The target was the Tol-Pal system-associated acyl-CoA thioesterase from an unclassified Nitrosomonadales bacterium, or possibly one domain of it, and the binder was an 88-residue miniprotein. All structures were models, and each verdict on binding came from calculation rather than experiment.

Target sequence: MVALVHHWPIRIYYEDTDSGGVVYHSNYLKFMERARTEWLRDFEIDQKALKDNLNLMFVVHEIDIKFTRPAVFNDEIEVQTKLDKLGSVKIELEQKIFRSSELLIESRVVVASVNSISMKPMRIPNEIKLLMENK

Starting binder: SGEILFPIKITFVLPNGKEIKPSVVIYEDMTIEEARQALEQFRENAKQAIRNNPDVTEAEAAVMIGKVDEIVDMFLAQLDMIDRAQNQ

Structure prediction before any mutation:
Amino acid sequence: MVALVHHWPIRIYYEDTDSGGVVYHSNYLKFMERARTEWLRDFEIDQKALKDNLNLMFVVHEIDIKFTRPAVFNDEIEVQTKLDKLGSVKIELEQKIFRSSELLIESRVVVASVNSISMKPMRIPNEIKLLMENK
Amino acid sequence: SGEILFPIKITFVLPNGKEIKPSVVIYEDMTIEEARQALEQFRENAKQAIRNNPDVTEAEAAVMIGKVDEIVDMFLAQLDMIDRAQNQ
């Protein structure tokens, strides 16, 4: 499988700062989740449709995350997502967050396919795996 | 010990280049209650490691602790969903 790197820009909004433009907190897990959503959308995989039509959702199964530098107010950051391994139930991803060329976060994230009602492991449908393997 | 189900590893890199690396593993054969207890113990152990580190200021500790809480809370929410599904 050829691992293409998906790039997703995230703008950090001023509304998260106190008066006077003081530094704000960023929520890296939310940024990483947005990037995964858009990464899947590039394969024509719509997570809402997966949930509505197949009762399938992805949950974070494993996380190894390294915080090297903080993001600060007014940063334009980019989440990079790369598929490392596509299994029958699990998807192993590398997700990094950059400010320009500066690495802020380095991570390995494993998401698991589960039935959204029972929360039991569910195989990723072959048609979905083919979409990911053909790109 | 059983099969590893939810390994969680966090690394905080300090300005002086040193690292704080709390981790926990949730095993597949744990009950929901055992998994909750392991996650809460991980949260407390990570907070203690951060607060007791002489190279971490109080302000830096608060930021790191918030990140630990965010990660732990995400996994606890997932356990809550599993718990509710099993009890329907």

The site comprised the target's strand residues from Met57 to Phe67, a loop and helix spanning His25 to Lys30, and the loop residues Thr68 and Ile117 to Met119. The binder's first strand paired with target His61 to Phe67 through backbone hydrogen bonds, while its second helix lay across target Leu29, Val60, Phe67 and Met119.

## Mutant 1: Phe6Pro

Phe6Pro, in the binder's first strand, came out behind the starting design in the prediction. Proline kept the contact with target His61 and added Glu62, but neighboring binder Leu5 lost its hydrogen bond to His61. Proline's constrained backbone probably disturbed this end of the strand.

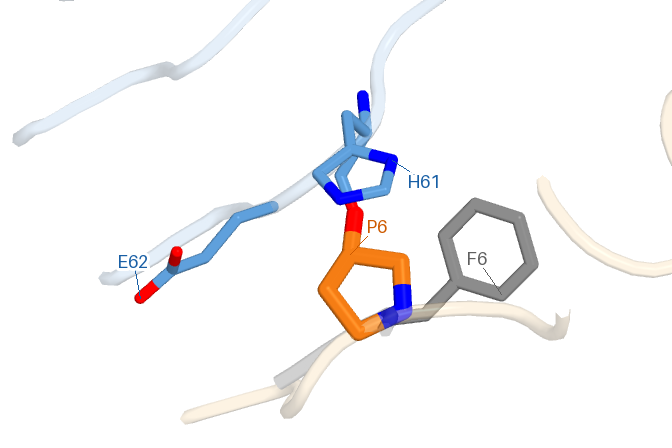
Phe6Pro beside target His61 and Glu62, with the old side chain gray, the new one orange and target residues blue. Only one of the repeated predictions is pictured each time, with dashes for its possible hydrogen bonds; the discussion ignores those that don't recur across predictions.

## Mutant 2: Phe75Gln

The calculation strongly disfavored Phe75Gln, in the second helix. Phenylalanine had rested against target Val60 and Ile63, whereas glutamine only grazed Val60. A polar amide was probably a poor cover for these hydrophobic side chains.

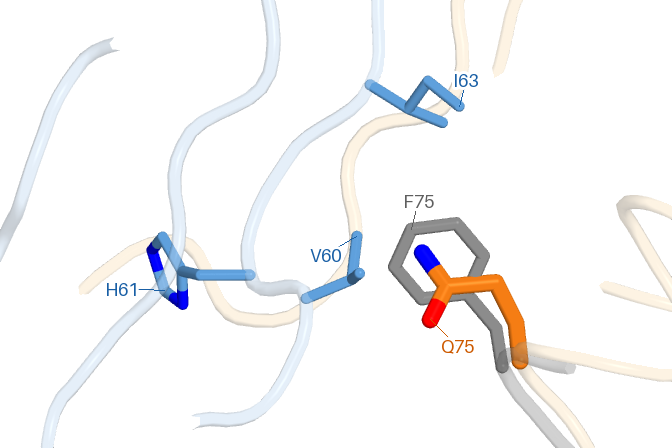
Phe75Gln with target Val60, His61 and Ile63.

## Mutant 3: Ile8Tyr

The first-strand replacement Ile8Tyr was far inferior by the score. Isoleucine had contacted target Ile63; tyrosine met His61 instead, and the binder shifted. Binder Pro7 gained a contact with target His61 and binder Thr11 a hydrogen bond to target Asp64, but the hydrogen bonds from Leu5 to His61 and from Pro7 to Ile63 disappeared. The ring appeared too bulky for the original strand pairing.

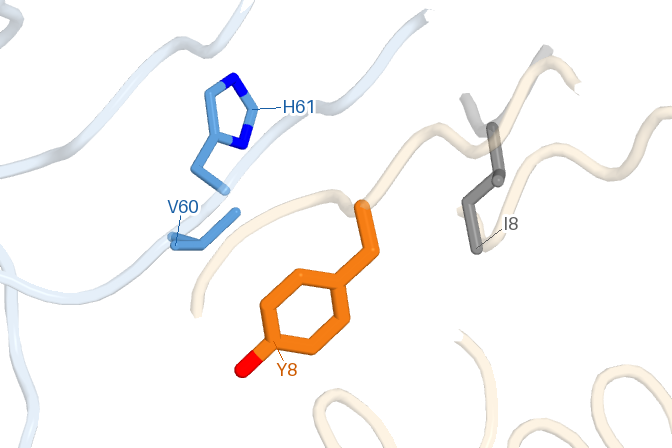
Ile8Tyr with target Val60 and His61, the old binder overlaid on the new pose.

## Mutant 4: Phe75Met

Phe75Met was expected to be a weaker binder than the starting design. Methionine reached both target Val60 and Ile63, but only lightly. Its penalty was smaller than glutamine's, suggesting that hydrophobicity helped here and that the broad phenyl ring filled the space better than a flexible chain.

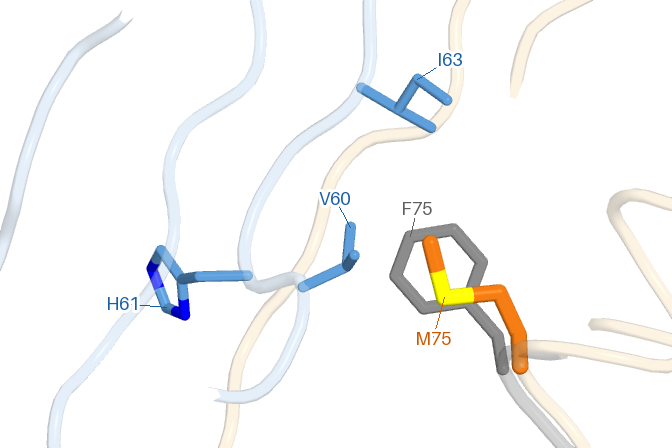
Phe75Met with target Val60, His61 and Ile63.

## Mutant 5: Lys67Gln

Lys67Gln, in the second helix, came out ahead in the prediction and became the current lead. Both side chains contacted target Phe67, but glutamine lay against His25 where lysine had met Tyr28. A neutral residue may have been easier to accommodate among these rings than a positive charge.

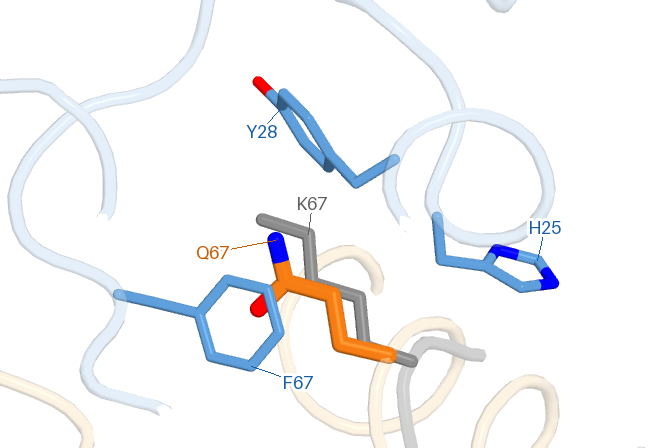
Lys67Gln with target His25, Tyr28 and Phe67.

## Mutant 6: Ile71Phe

Ile71Phe, one helical turn further along, fell far behind the current lead in the prediction. Isoleucine had sat against target Leu29 and Phe67. Phenylalanine retained Leu29 but exchanged Phe67 for Ile63 and Ile65. Reaching more residues did not help, perhaps because the ring crowded the space between the binder helix and the target strand.

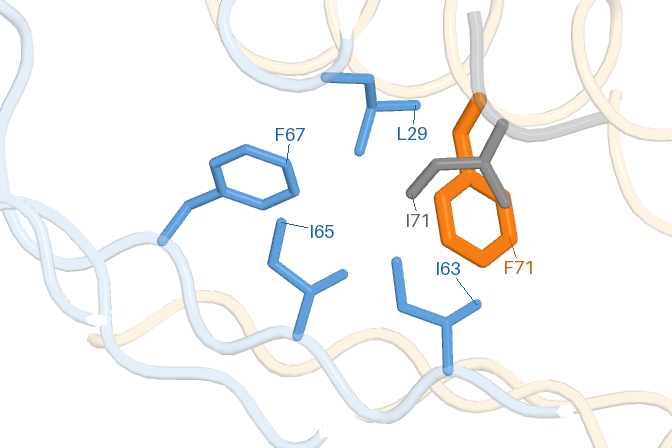
Ile71Phe with target Leu29, Ile63, Ile65 and Phe67.

## Mutant 7: Gly66Met

The score placed Gly66Met, also in the second helix, about level with the current lead, and it was not retained. Glycine had made no persistent contact, and methionine merely brushed target Val23 and Ser26. This peripheral position apparently had room for a side chain but little to offer it.

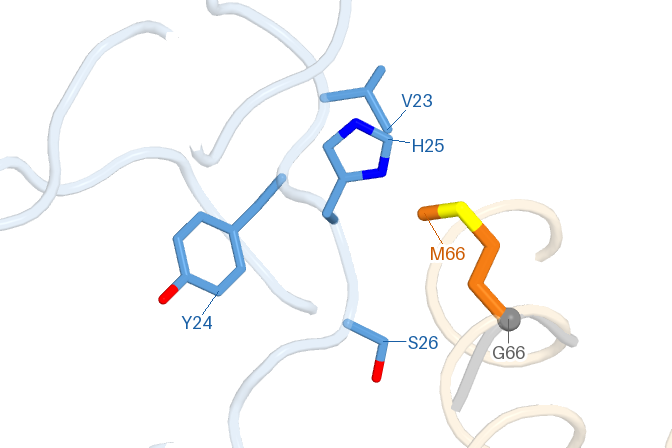
Gly66Met with target Val23, Tyr24, His25 and Ser26.

## Mutant 8: Glu70Leu

Glu70Leu, in the same helix, was disfavored by the calculation. In the current lead, glutamate contacted target His25, Ser26 and Leu29 and hydrogen-bonded to the backbone of Asn27 and Leu29. Leucine kept only Ser26, and binder Met74 also lost target Leu29. Backbone amides at the start of a helix suit a carboxylate, whose role leucine presumably could not fill.

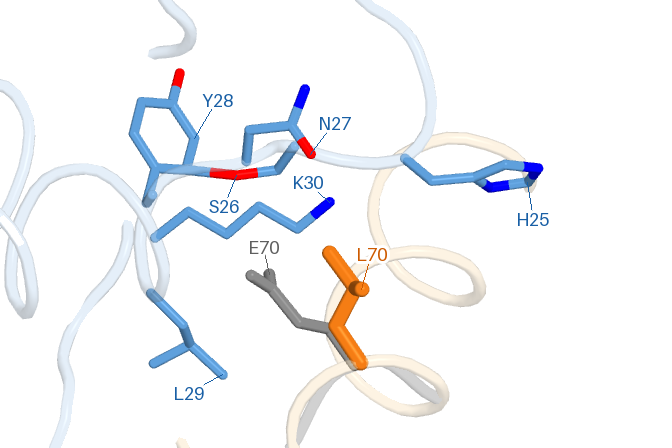
Glu70Leu with target His25 through Lys30.

## Mutant 9: Met81Asp

Met81Asp, late in the second helix, was inferior to the current lead by the score. Both residues contacted target Met119, so the contacts alone did not explain the result. A short, charged side chain may have been a poor neighbor for methionine, and aspartate also tends to destabilize the body of a helix.

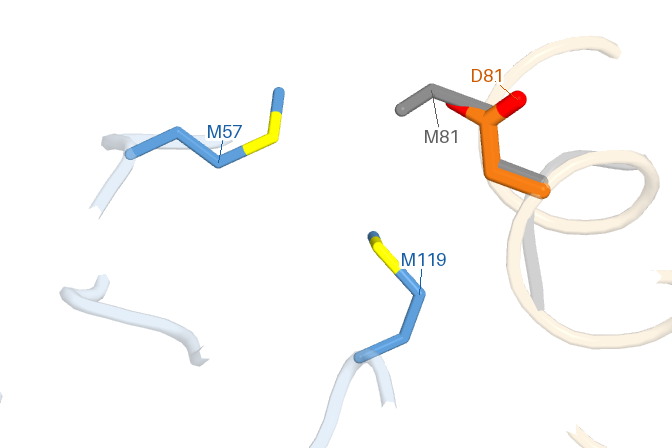
Met81Asp with target Met57 and Met119.

## Mutant 10: Gln67Ile

The prediction put Gln67Ile behind the current lead. Isoleucine kept target Phe67 but traded His25 for Tyr28, and binder Ile71 lost its own contact with Phe67. The branched side chain may have altered how the helix sat on this ring.

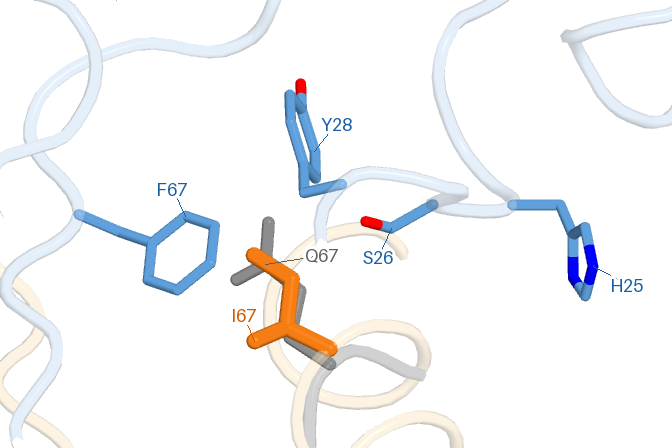
Gln67Ile with target His25, Ser26, Tyr28 and Phe67.

## Mutant 11: Glu70Trp

Glu70Trp was expected to be a much weaker binder. Tryptophan lay against target Leu29 and Lys30, giving up His25, Ser26 and the hydrogen bonds to the target backbone. As with leucine, the missing carboxylate was the likely cause, and the indole's bulk may have added to the cost.

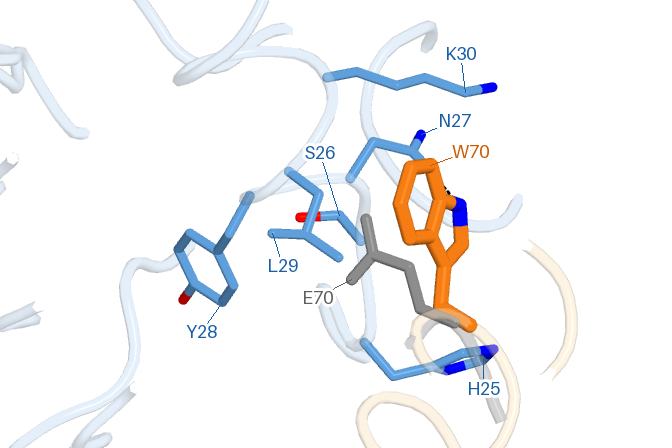
Glu70Trp with target His25 through Lys30.

## Mutant 12: Val13Thr

The calculation disfavored Val13Thr, in the first strand. Valine had contacted target Lys66 and Thr68 and formed a backbone hydrogen bond with Phe67. Threonine kept Lys66, lost Thr68 and bonded to Ile65 instead, while binder Ile71 lost target Phe67. Although the side chains are similar in shape, the change of backbone partner suggested that the strand pairing had slipped.

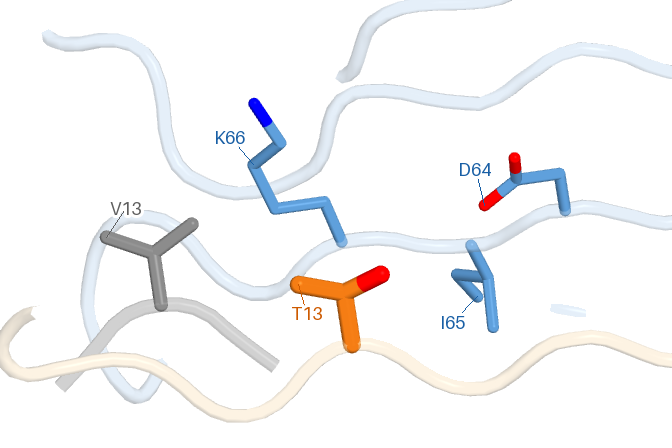
Val13Thr with target Asp64, Ile65 and Lys66, the old binder overlaid on the new pose.

## Mutant 13: Gln67His

Gln67His roughly tied with the current lead in the prediction and was not carried forward. Histidine contacted target Tyr28 and Phe67, as the original lysine had. Contact with target His25 was therefore apparently dispensable, and the largely neutral character shared by histidine and glutamine may have mattered more.

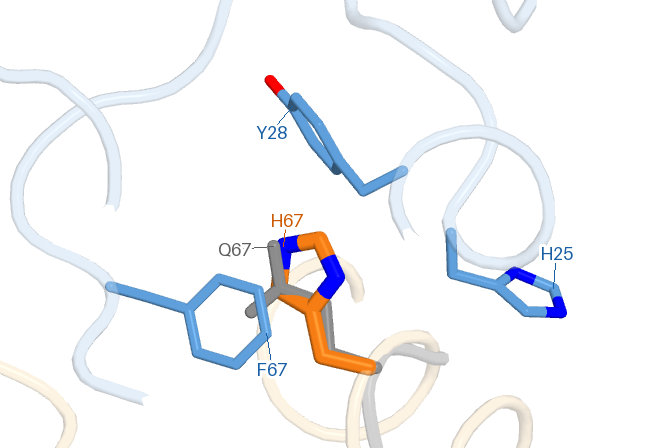
Gln67His with target His25, Tyr28 and Phe67.

## Mutant 14: Glu70Tyr

By the score, Glu70Tyr was inferior to the current lead. Tyrosine contacted target Ser26, Leu29 and Lys30, but its hydroxyl did not reproduce glutamate's hydrogen bonds. Binder Ile71 also lost target Phe67, and binder Met74 lost target Leu29. Every replacement tried here had removed the bonds to the target backbone, supporting the inference that glutamate anchored this part of the helix.

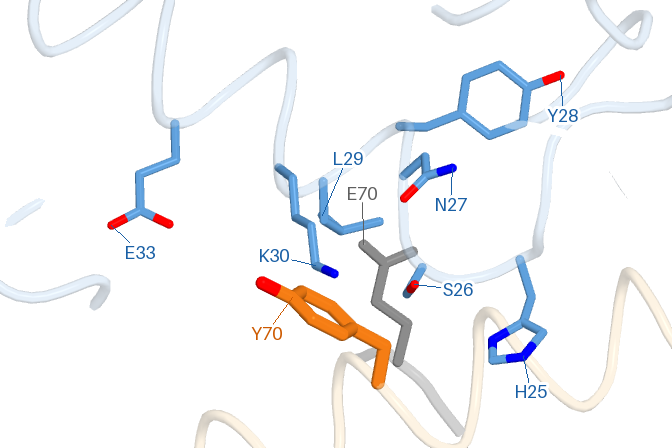
Glu70Tyr with target His25 through Lys30, and Glu33.

## Mutant 15: Pro7Leu

Pro7Leu, in the first strand, was favored by the calculation and became the current lead. Leucine preserved the contact with target Glu62 and the backbone bond with Ile63, and added a backbone bond with His61. Binder Gln78 gained packing against target Val60, while binder Phe6 and Ile8 lost their contacts with target His61 and Ile63, respectively. Proline lacks an amide hydrogen, so the gain probably came from restoring that donor and extending the strand pairing.

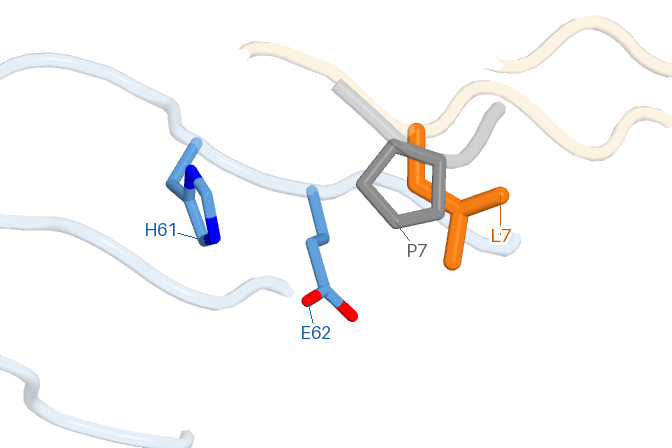
Pro7Leu with target His61 and Glu62.

## Mutant 16: Gln67Ile

Gln67Ile, now made alongside Leu7, came out about even with the current lead in the prediction and was not kept. Isoleucine retained target His25 and Phe67 and added Tyr28, although binder Ile71 again lost target Phe67. The wider contact may have offset that loss, but the contacts did not show why a distant strand replacement changed the response.

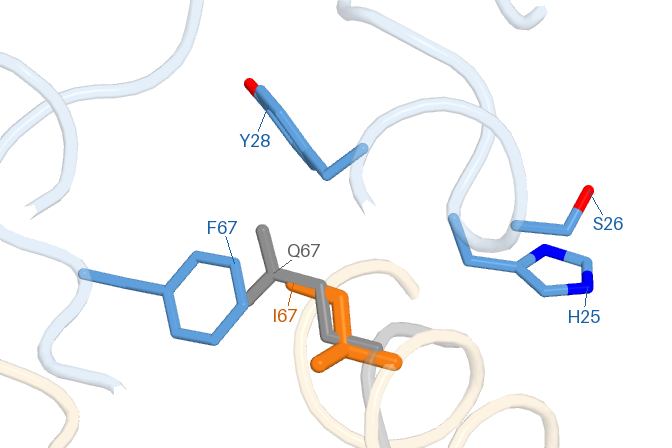
Gln67Ile with target His25, Ser26, Tyr28 and Phe67.

## The final design

The best design overall was mutant 15, carrying Pro7Leu and Lys67Gln. It was expected to be a much stronger binder than the starting design, and its interface was modelled with confidence.

Final binder: SGEILFLIKITFVLPNGKEIKPSVVIYEDMTIEEARQALEQFRENAKQAIRNNPDVTEAEAAVMIGQVDEIVDMFLAQLDMIDRAQNQ

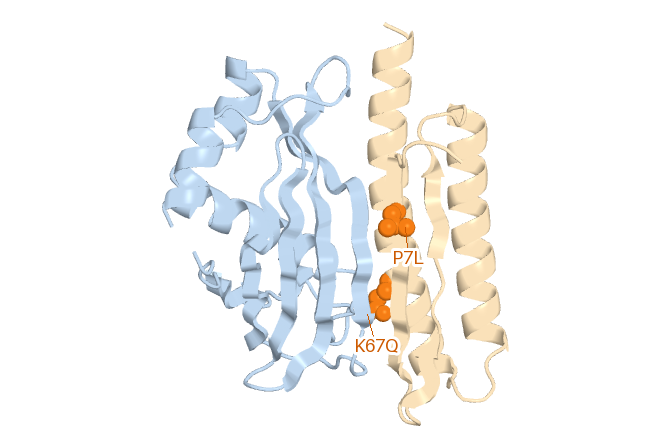
The final complex, with the target pale blue, the binder pale orange and side chains differing from the start as orange spheres.

## What the predictions favored

The predictions favored a binder strand paired without interruption along target His61 to Phe67, with backbone bonds from binder positions 5, 7, 9, 11 and 13. Leucine was preferred to proline at 7, isoleucine to tyrosine at 8, and valine to threonine at 13; proline was also disfavored at 6. Binder Ile10 and Phe12 against target Phe67, and the salt bridge from binder Glu19 to target Lys66, were present in both the starting and final designs but were not varied.

On the binder helix, the calculation favored hydrophobic residues of matching size: isoleucine at 71 against target Leu29 and Phe67, phenylalanine at 75 over target Val60 and Ile63, and methionine at 81 beside target Met119. Position 70 called for glutamate to accept hydrogen bonds from the target backbone around Leu29. Position 67 suited glutamine or histidine, with isoleucine tolerated only in the Leu7 background. The predictions argued against lysine at 67, hydrophobic or aromatic residues at 70, a bulky ring at 71, and polar side chains at 75 or 81.